# A nanobody against a HigA family antidote protein

The surface covered by this nanobody was largely helical, with hydrophobic side chains flanked by charged ones. It belonged to an addiction module antidote protein of the HigA family, from Actinomycetes.

Target sequence: MLDHPARADTRLGRQYRLAQATGLPQTRISEIARGKRAITIDTALRFSKALGVDDRFWINVQTDYDLEVERDLHADELAKVTELVAS

Starting nanobody: QVQLQESGGGLVQAGGSLRLSCVASGRTSSISGMVWFRQAPGKERKFVAAILFDLEMYAESVKGRFTISRDNAKNTVHLQMNSLKPEDTAVYYCHSRIRRGSDDYWGKGTQVTVSS

In silico complex, binder last:
């Protein structure tokens, strides 16, 4: 049942190390990586601490992703929104 | 300071492939995280893909077609773009948050043009 070391073990090993460093369940990290779970602020802060990046790194990525999804899904509805402040 | 330089853009027919590279130079231990954005003329800059450690995220419009990867030995992040479409035409920028409290680092961009 073990995956090939060059593919699955390397990725699983890195996700395991991230789980250990952050105190988060490995399944949560895997779900985030597959796009099945949104990143909370708590998770983003733990990633920032563990990996030495700006606190907003993953928050910004999640926001950009969510914006694209919402705009695409609701384009017709959003087009009907009235602009109150002229550009 | 850190400088980012994109390369690998060009003109390609629809269905083709390109591989973009973003090389970080200057005072950096390694690239922890990198984001690709793209901007078509007259459009806002849009998220394409991000990598941090073992985590990858893709815009829905490129998922399954684009793959982000990192070569830590060369401080390089790549974007493999397959099954290219005319709507992928844009200037592609890499962006890094290597340091807290400084301006974000952006490359100068590399043009990708996909003709039908």
């Amino acid at each position: 049942m073990l995956d090939h070391p060059a593919r699955a073990d390397t990725r699983l090993g890195r996700q395991y190390r991230l789980a250990q460093a952050t105190g988060l369940p490995q399944t949560r990290i895997s779900e985030i990586a597959r796009g099945k779970r949104a990143i909370t602020i708590d998770t983003a802060l733990r990633f920032s601490k563990a990996l030495g990046v700006d606190d907003r790194f993953w928050i910004n990525v999640q926001t950009d992703y969510d914006l694209e999804v919402e705009r695409d899904l609701h384009a017709d509805e959003l087009a009907k929104v009235t602009e109150l402040v002229a550009s | 300071q850190v400088q980012l330089q994109e390369s690998g853009g060009g003109l390609v027919q629809a269905g083709g492939s390109l591989r973009l590279s973003c090389v970080a130079s200057g005072r950096t231990s390694s690239i922890s995280g990198m984001v690709w954005f793209r901007q078509a003329p007259g459009k806002e800059r849009k998220f394409v893909a991000a990598i941090l450690f073992d985590l990858e995220m893709y815009a829905e419009s490129v998922k399954g077609r684009f793959t982000i990867s990192r070569d830590n030995a060369k401080n390089t992040v790549h974007l493999q773009m397959n099954s290219l479409k005319p709507e992928d035409t844009a200037v592609y920028y890499c962006h890094s948050r290597i340091r807290r409290g400084s301006d974000d680092y952006w490359g100068k961009g590399t043009q990708v043009t996909v003709s039908s």

All structures and binding effects here came from computation, not measurement, and may be mistaken. Residues are numbered sequentially along each chain, without an antibody scheme.

The binder's CDR2 loop lay against target Leu18, Phe47, Leu51, Phe57 and Trp58, while its framework reached target Tyr65, Glu68 and Arg71. Each variant was made from the incumbent, the best design so far, and compared with it. Mutations always refer to the binder.

## Leu52 to Thr and Met57 to Phe

In CDR2, Leu52 rested on target Leu51, Val53, Phe57 and Trp58, and Met57 on target Trp58, Val61, Gln62 and Tyr65. Replacing both was predicted to be damaging. No reliable pose emerged to explain why, and the starting design remained the incumbent.

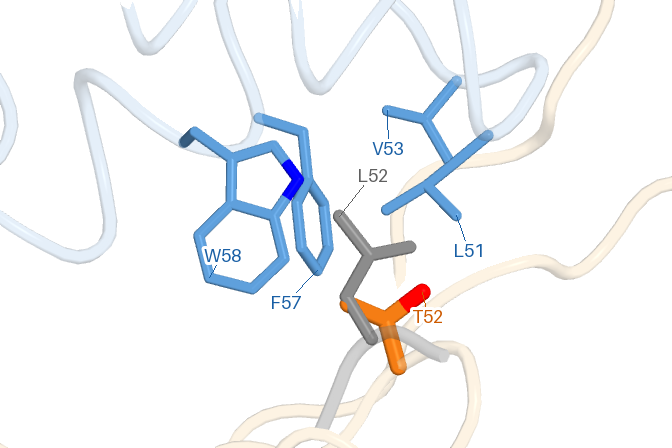
Leu52 to Thr near target Leu51, Phe57 and Trp58, with the old side chain gray, the new one orange and target residues blue. These views use one predicted model apiece and draw its polar contacts as dashes; the text follows the consensus of the predictions, so the two can differ.

## Leu52 to Thr, Phe53 to Val and Asp54 to Ala

Beside Leu52 and its hydrophobic patch, Phe53 touched target Arg14, Leu18 and Leu51. Asp54 formed a salt bridge with target Arg14 and a hydrogen bond to target Gln15. Shrinking all three was predicted to be advantageous, and this variant became the incumbent.

Thr52 kept target Leu51, Phe57 and Trp58, Val53 made little contact, and Ala54 lay against target Arg14, whose salt bridge passed to binder Glu56. Binder Ser32 and Lys63 gained hydrogen bonds to the backbone of target Gly52 and Arg34, respectively. A less bulky loop may have seated more easily.

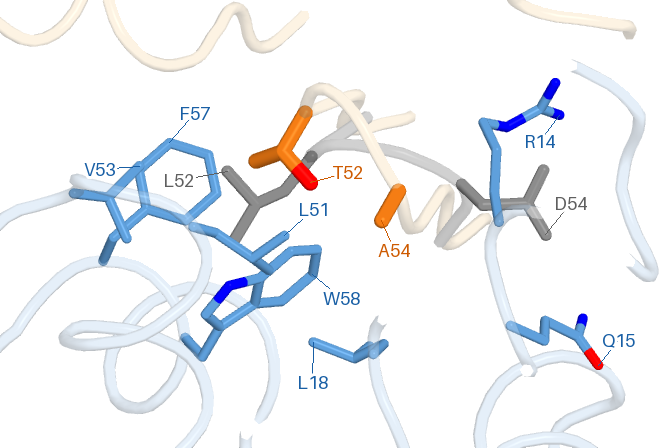
Leu52 to Thr and Asp54 to Ala near target Arg14, Leu51, Phe57 and Trp58.

## Ser32 to Gly and Met57 to Phe

Ser32, in CDR1, touched target Val53 besides bonding to target Gly52, while Met57 now contacted target Trp58 and Val61. The pair was predicted to be advantageous and was carried forward.

Gly32 gave up the hydrogen bond, but binder Phe57 spread across target Ile32, Ala33, Gly35, Trp58, Val61 and Tyr65. Its flat ring probably covered this nonpolar surface better than methionine. Thr52 and Phe57 had also been paired in the first variant, so their value apparently depended on the surrounding residues.

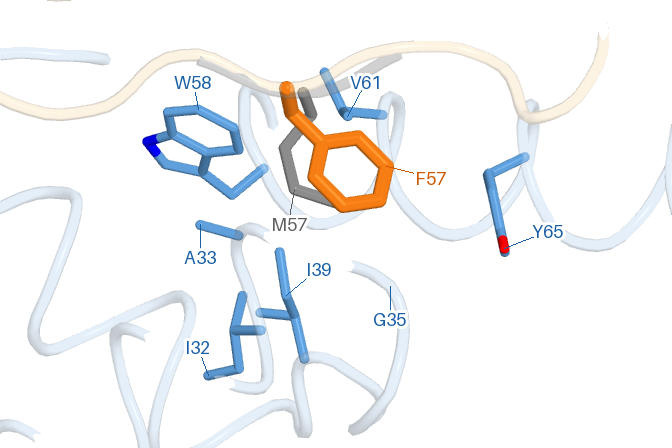
Met57 to Phe among target Ile32, Ala33, Trp58, Val61 and Tyr65.

## Thr52 to Leu and Tyr58 to Trp

Thr52 sat against target Leu51, Phe57 and Trp58, whereas Tyr58 only grazed target Tyr65. Enlarging both was predicted to be severely damaging, and no dependable pose was found. Leucine had fitted in the starting design, so either the remodelled loop no longer suited it or the tryptophan interfered.

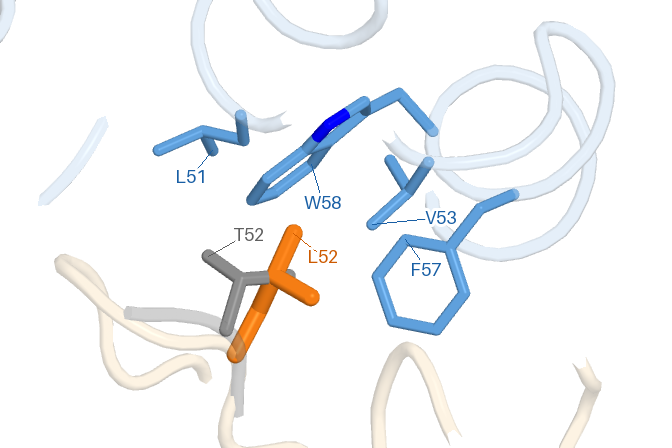
Thr52 to Leu beside target Leu51, Val53, Phe57 and Trp58.

## Ala54 to Asn and Leu55 to Tyr

Ala54 touched target Arg14, and Leu55 nestled among target Leu18, Phe47 and Trp58. These mutations were predicted to be highly damaging. The complex could not be modelled with confidence, though a large, hydroxyl-bearing ring might plausibly fit that hydrophobic pocket poorly.

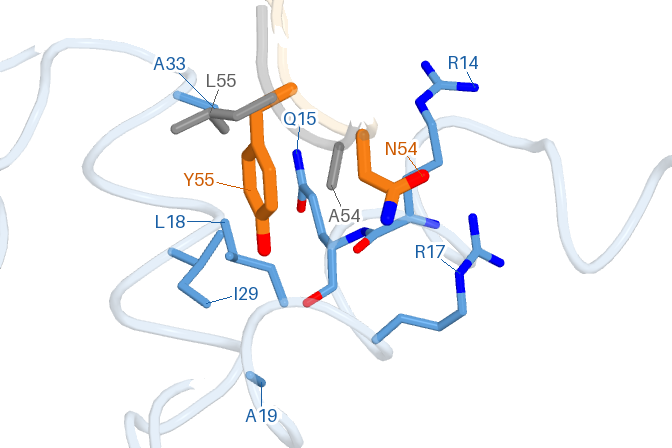
Ala54 to Asn and Leu55 to Tyr, overlaid on the incumbent's pose near target Arg14, Leu18 and Ile29.

## Gly32 to Asn and Ile98 to Arg

Gly32 skimmed target Leu51, Gly52 and Val53, and Ile98, in CDR3, scarcely reached target Asp54. This combination was predicted to be advantageous and became the incumbent.

Asn32 restored the hydrogen bond to the backbone of target Gly52, a natural partner for an amide. Arg98 remained peripheral, although its charge may have complemented target Asp54. Binder Arg97 shifted its packing from target Phe57 to Asp54, and binder Arg99 settled on target Val53. Neither mutation could be credited alone.

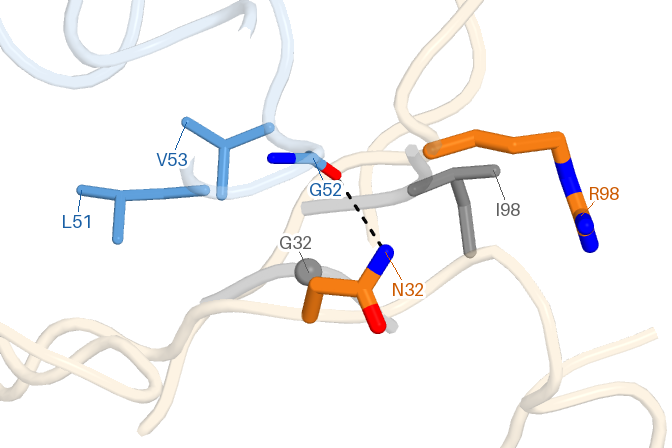
Gly32 to Asn and Ile98 to Arg, shown with target Leu51, Gly52 and Val53.

## Leu55 to Met and Ala59 to Glu

Leu55 occupied its hydrophobic pocket, while Ala59 lightly touched target Tyr65 and Glu68. The result was predicted to be very damaging, with no trustworthy pose. Methionine may have lacked leucine's branched fit, or the new glutamate may have repelled target Glu68.

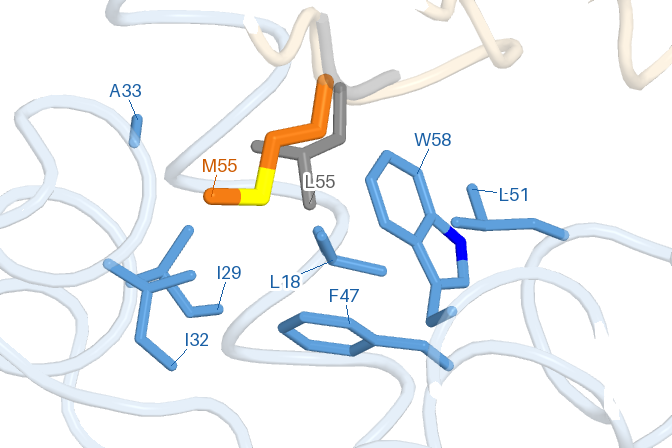
Leu55 to Met, overlaid on the incumbent's pose among target Leu18, Phe47 and Trp58.

## Thr52 to Gln and Arg97 to Asn

Thr52 contacted target Leu51, Phe57 and Trp58, and Arg97 formed a salt bridge with target Asp54. Changing them was predicted to be severely damaging.

Gln52 hydrogen-bonded to target Trp58 but left target Phe57, and Asn97 could not maintain the salt bridge. Binder Phe57 also lost target Ala33 and Gly35. The new polar contact probably did not repay these losses.

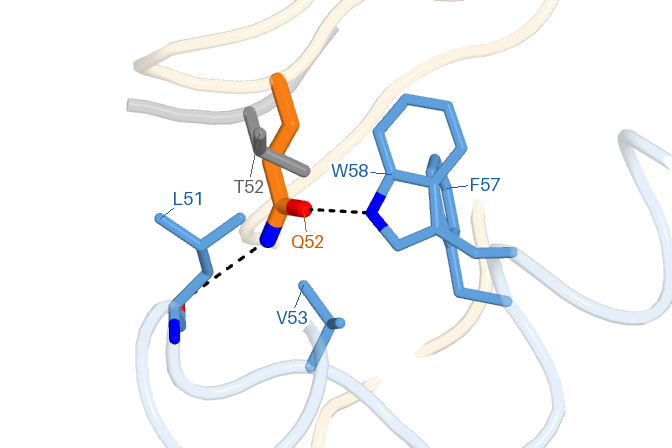
Thr52 to Gln beside target Leu51, Val53, Phe57 and Trp58.

## Gly33 to Ser, Phe57 to Tyr and Arg98 to Lys

Binder Gly33 brushed target Val53 and Phe57, binder Phe57 covered the patch around target Ile32 and Val61, and Arg98 lay at the rim. Though chemically conservative, the set was predicted to be highly damaging.

Ser33 met target Phe57, but Tyr57 lost target Ala33 and Gly35, and Lys98 made no lasting contact. Binder Ala50 also parted from target Phe57. The added hydroxyl groups may have displaced a close-fitting surface.

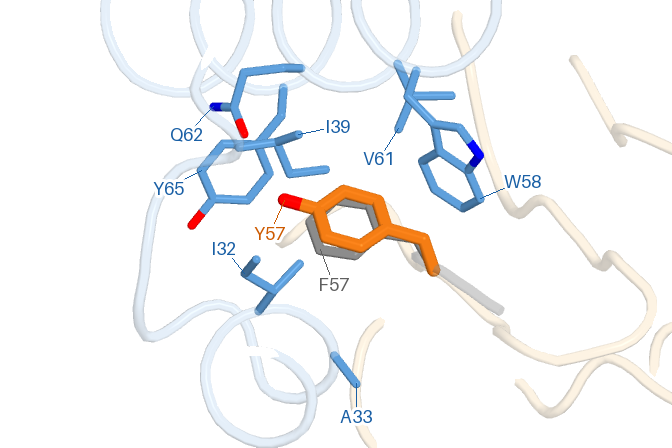
Phe57 to Tyr among target Ile32, Ala33, Trp58, Val61 and Tyr65.

## Ile51 to Pro, Ala54 to Gly and Leu55 to Met

Ile51 hardly touched target Phe57, Ala54 leaned on target Arg14, and Leu55 sat in its pocket. Together the replacements were predicted to be very damaging. No credible pose resulted; proline and glycine, which alter backbone preferences, may have distorted CDR2.

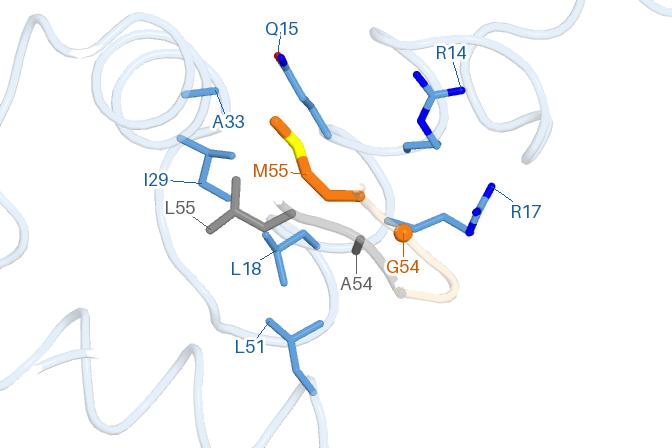
Ala54 to Gly and Leu55 to Met near target Arg14, Leu18 and Leu51.

## Asn32 to Gly, Leu55 to Phe and Arg99 to Glu

Asn32 bonded to target Gly52, Leu55 contacted target Leu18, Phe47 and Trp58, and Arg99 lay across target Gly52 and Val53. This variant was predicted to be severely damaging.

Phe55 reached further, adding target Ile29, Ile32 and Ala33. However, the hydrogen bond at position 32 vanished, binder Ala54 left target Arg14, and Glu99 ended up near target Asp54, a like charge. Broader contact in the pocket apparently could not offset these changes.

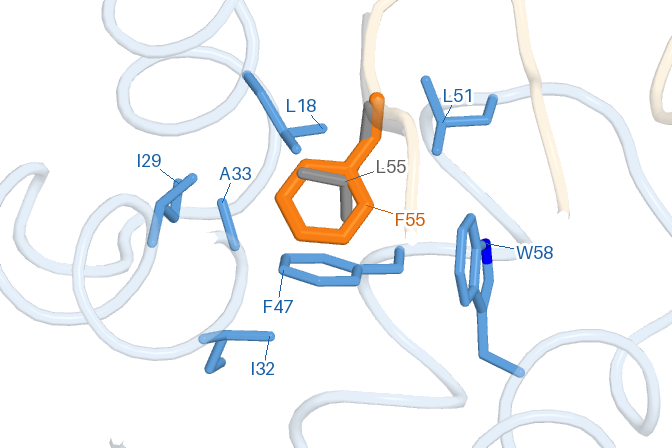
Leu55 to Phe among target Leu18, Ile29, Ile32, Phe47 and Trp58.

## Gly33 to Ala, Ile51 to Tyr and Leu55 to Tyr

Gly33 and Ile51 both grazed target Phe57, while Leu55 lay against target Leu18, Phe47 and Trp58. Enlarging all three was predicted to be highly damaging. Crowding was a possible cause, but no convincing pose was available to show it.

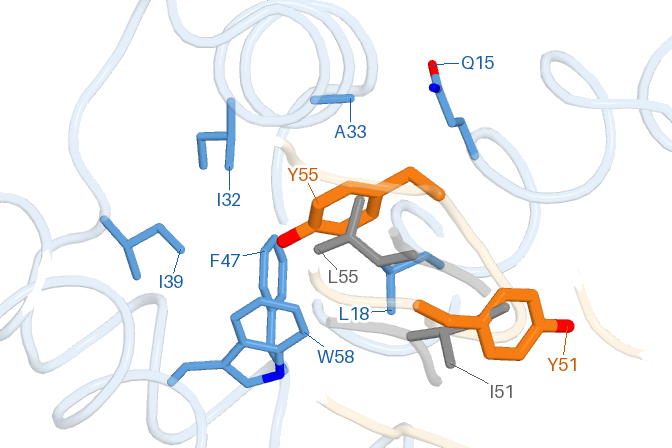
Ile51 to Tyr and Leu55 to Tyr near target Leu18, Ile32, Phe47 and Trp58.

## Gly33 to Ala and Ala54 to Asp

Gly33 lay close to target Val53 and Phe57, and Ala54 touched target Arg14. The pair was predicted to be very damaging, leaving the pose uncertain. Aspartate had originally paired with that arginine, but binder Glu56 had since taken this role. Alternatively, position 33 may have had little room for a side chain.

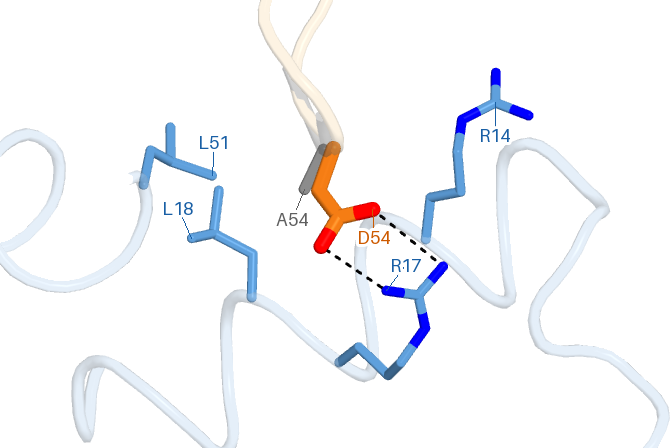
Ala54 to Asp near target Arg14, Arg17, Leu18 and Leu51.

## Thr52 to Phe, Leu55 to Phe and Phe57 to Leu

All three original binder residues touched target Trp58 and its hydrophobic neighbours. Redistributing their bulk was predicted to be severely damaging, and no reliable pose emerged. All the replacements were nonpolar, suggesting that shape mattered as well as hydrophobicity.

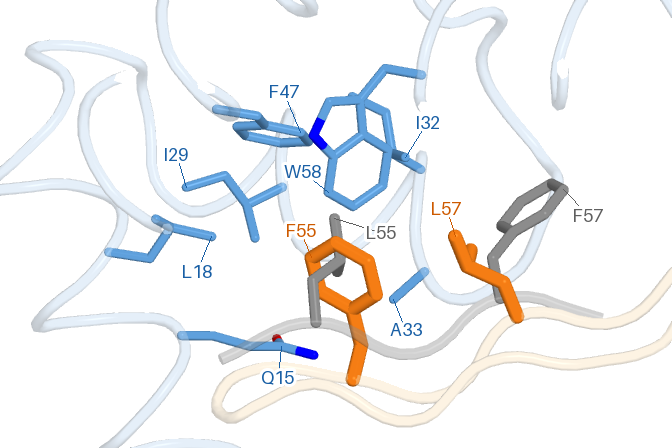
Leu55 to Phe and Phe57 to Leu near target Leu18, Ile32, Phe47 and Trp58.

## Ala54 to Pro, Leu55 to Asp and Arg99 to Ile

Ala54 met target Arg14, Leu55 sat in its pocket, and Arg99 covered target Gly52 and Val53. These mutations were predicted to be highly damaging. The pose was unresolved, but burying a carboxylate among nonpolar residues would be expected to be costly.

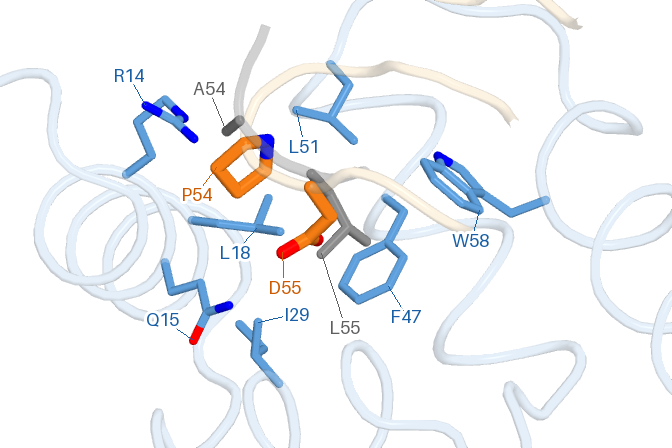
Ala54 to Pro and Leu55 to Asp, overlaid on the incumbent's pose near target Arg14, Leu18 and Phe47.

## Leu55 to His and Phe57 to Met

Binder Leu55 and Phe57 covered adjoining patches that shared target Trp58. Replacing both was predicted to be very damaging, with no dependable pose. Histidine may have been too polar for the pocket, and methionine had earlier covered less surface than phenylalanine.

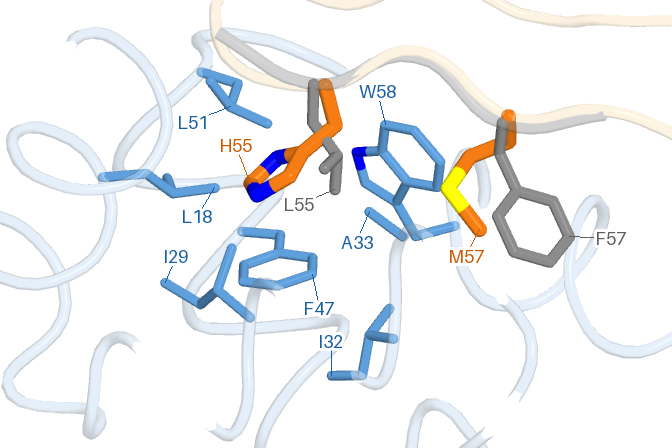
Leu55 to His and Phe57 to Met, overlaid on the incumbent's pose near target Leu18, Ile32 and Trp58.

## Gly33 to Pro, Phe57 to Trp and Tyr58 to Arg

Gly33 skimmed target Val53 and Phe57, binder Phe57 spanned its broad patch, and Tyr58 grazed target Tyr65. The combination was predicted to be severely damaging.

Pro33 pressed on target Val53 and Phe57, but Trp57 retained only target Ile32 and Val61, and Arg58 found no stable partner. Binder Asn32 switched its hydrogen bond to target Leu51, and binder Glu44 lost its salt bridge with target Arg71. The added bulk may have shifted the whole nanobody.

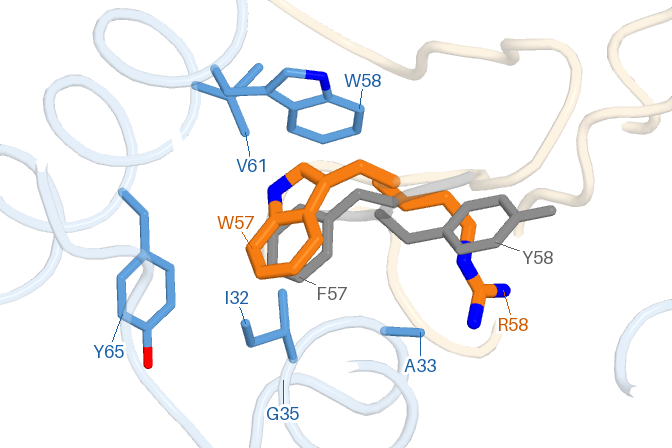
Phe57 to Trp and Tyr58 to Arg near target Ile32, Trp58, Val61 and Tyr65.

## The final design

The best design was the incumbent established by Gly32 to Asn and Ile98 to Arg, which also carried Thr52, Val53, Ala54 and Phe57. It was predicted to be far better than the start, with a confidently modelled interface.

Final nanobody: QVQLQESGGGLVQAGGSLRLSCVASGRTSSINGMVWFRQAPGKERKFVAAITVALEFYAESVKGRFTISRDNAKNTVHLQMNSLKPEDTAVYYCHSRRRRGSDDYWGKGTQVTVSS

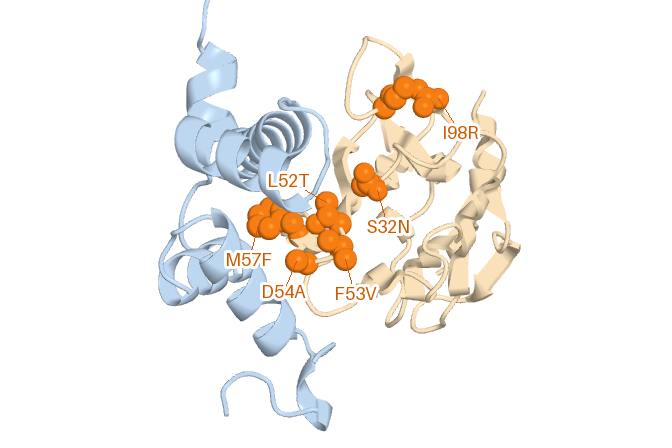
The final complex, with the target pale blue, the binder pale orange and side chains differing from the start as orange spheres.

## What this target wanted from a binder

The predictions favored a closely fitted CDR2 around target Trp58: a compact threonine at binder position 52, leucine at 55 against target Leu18 and Phe47, and phenylalanine at 57 between target Ile32 and Tyr65. Small residues at binder positions 53 and 54 accompanied this fit.

Around that core, they favored a hydrogen-bond donor at binder position 32 for target Gly52, and salt bridges from binder Glu56, Arg97 and Glu44 to target Arg14, Asp54 and Arg71, respectively. Binder Glu60, Ser61 and Lys63 added framework hydrogen bonds.

They disfavored variants that replaced binder Leu55, Gly33 or Phe57, lengthened Thr52, or removed the arginines at 97 or 99. Because every variant combined mutations, these remained patterns rather than isolated effects.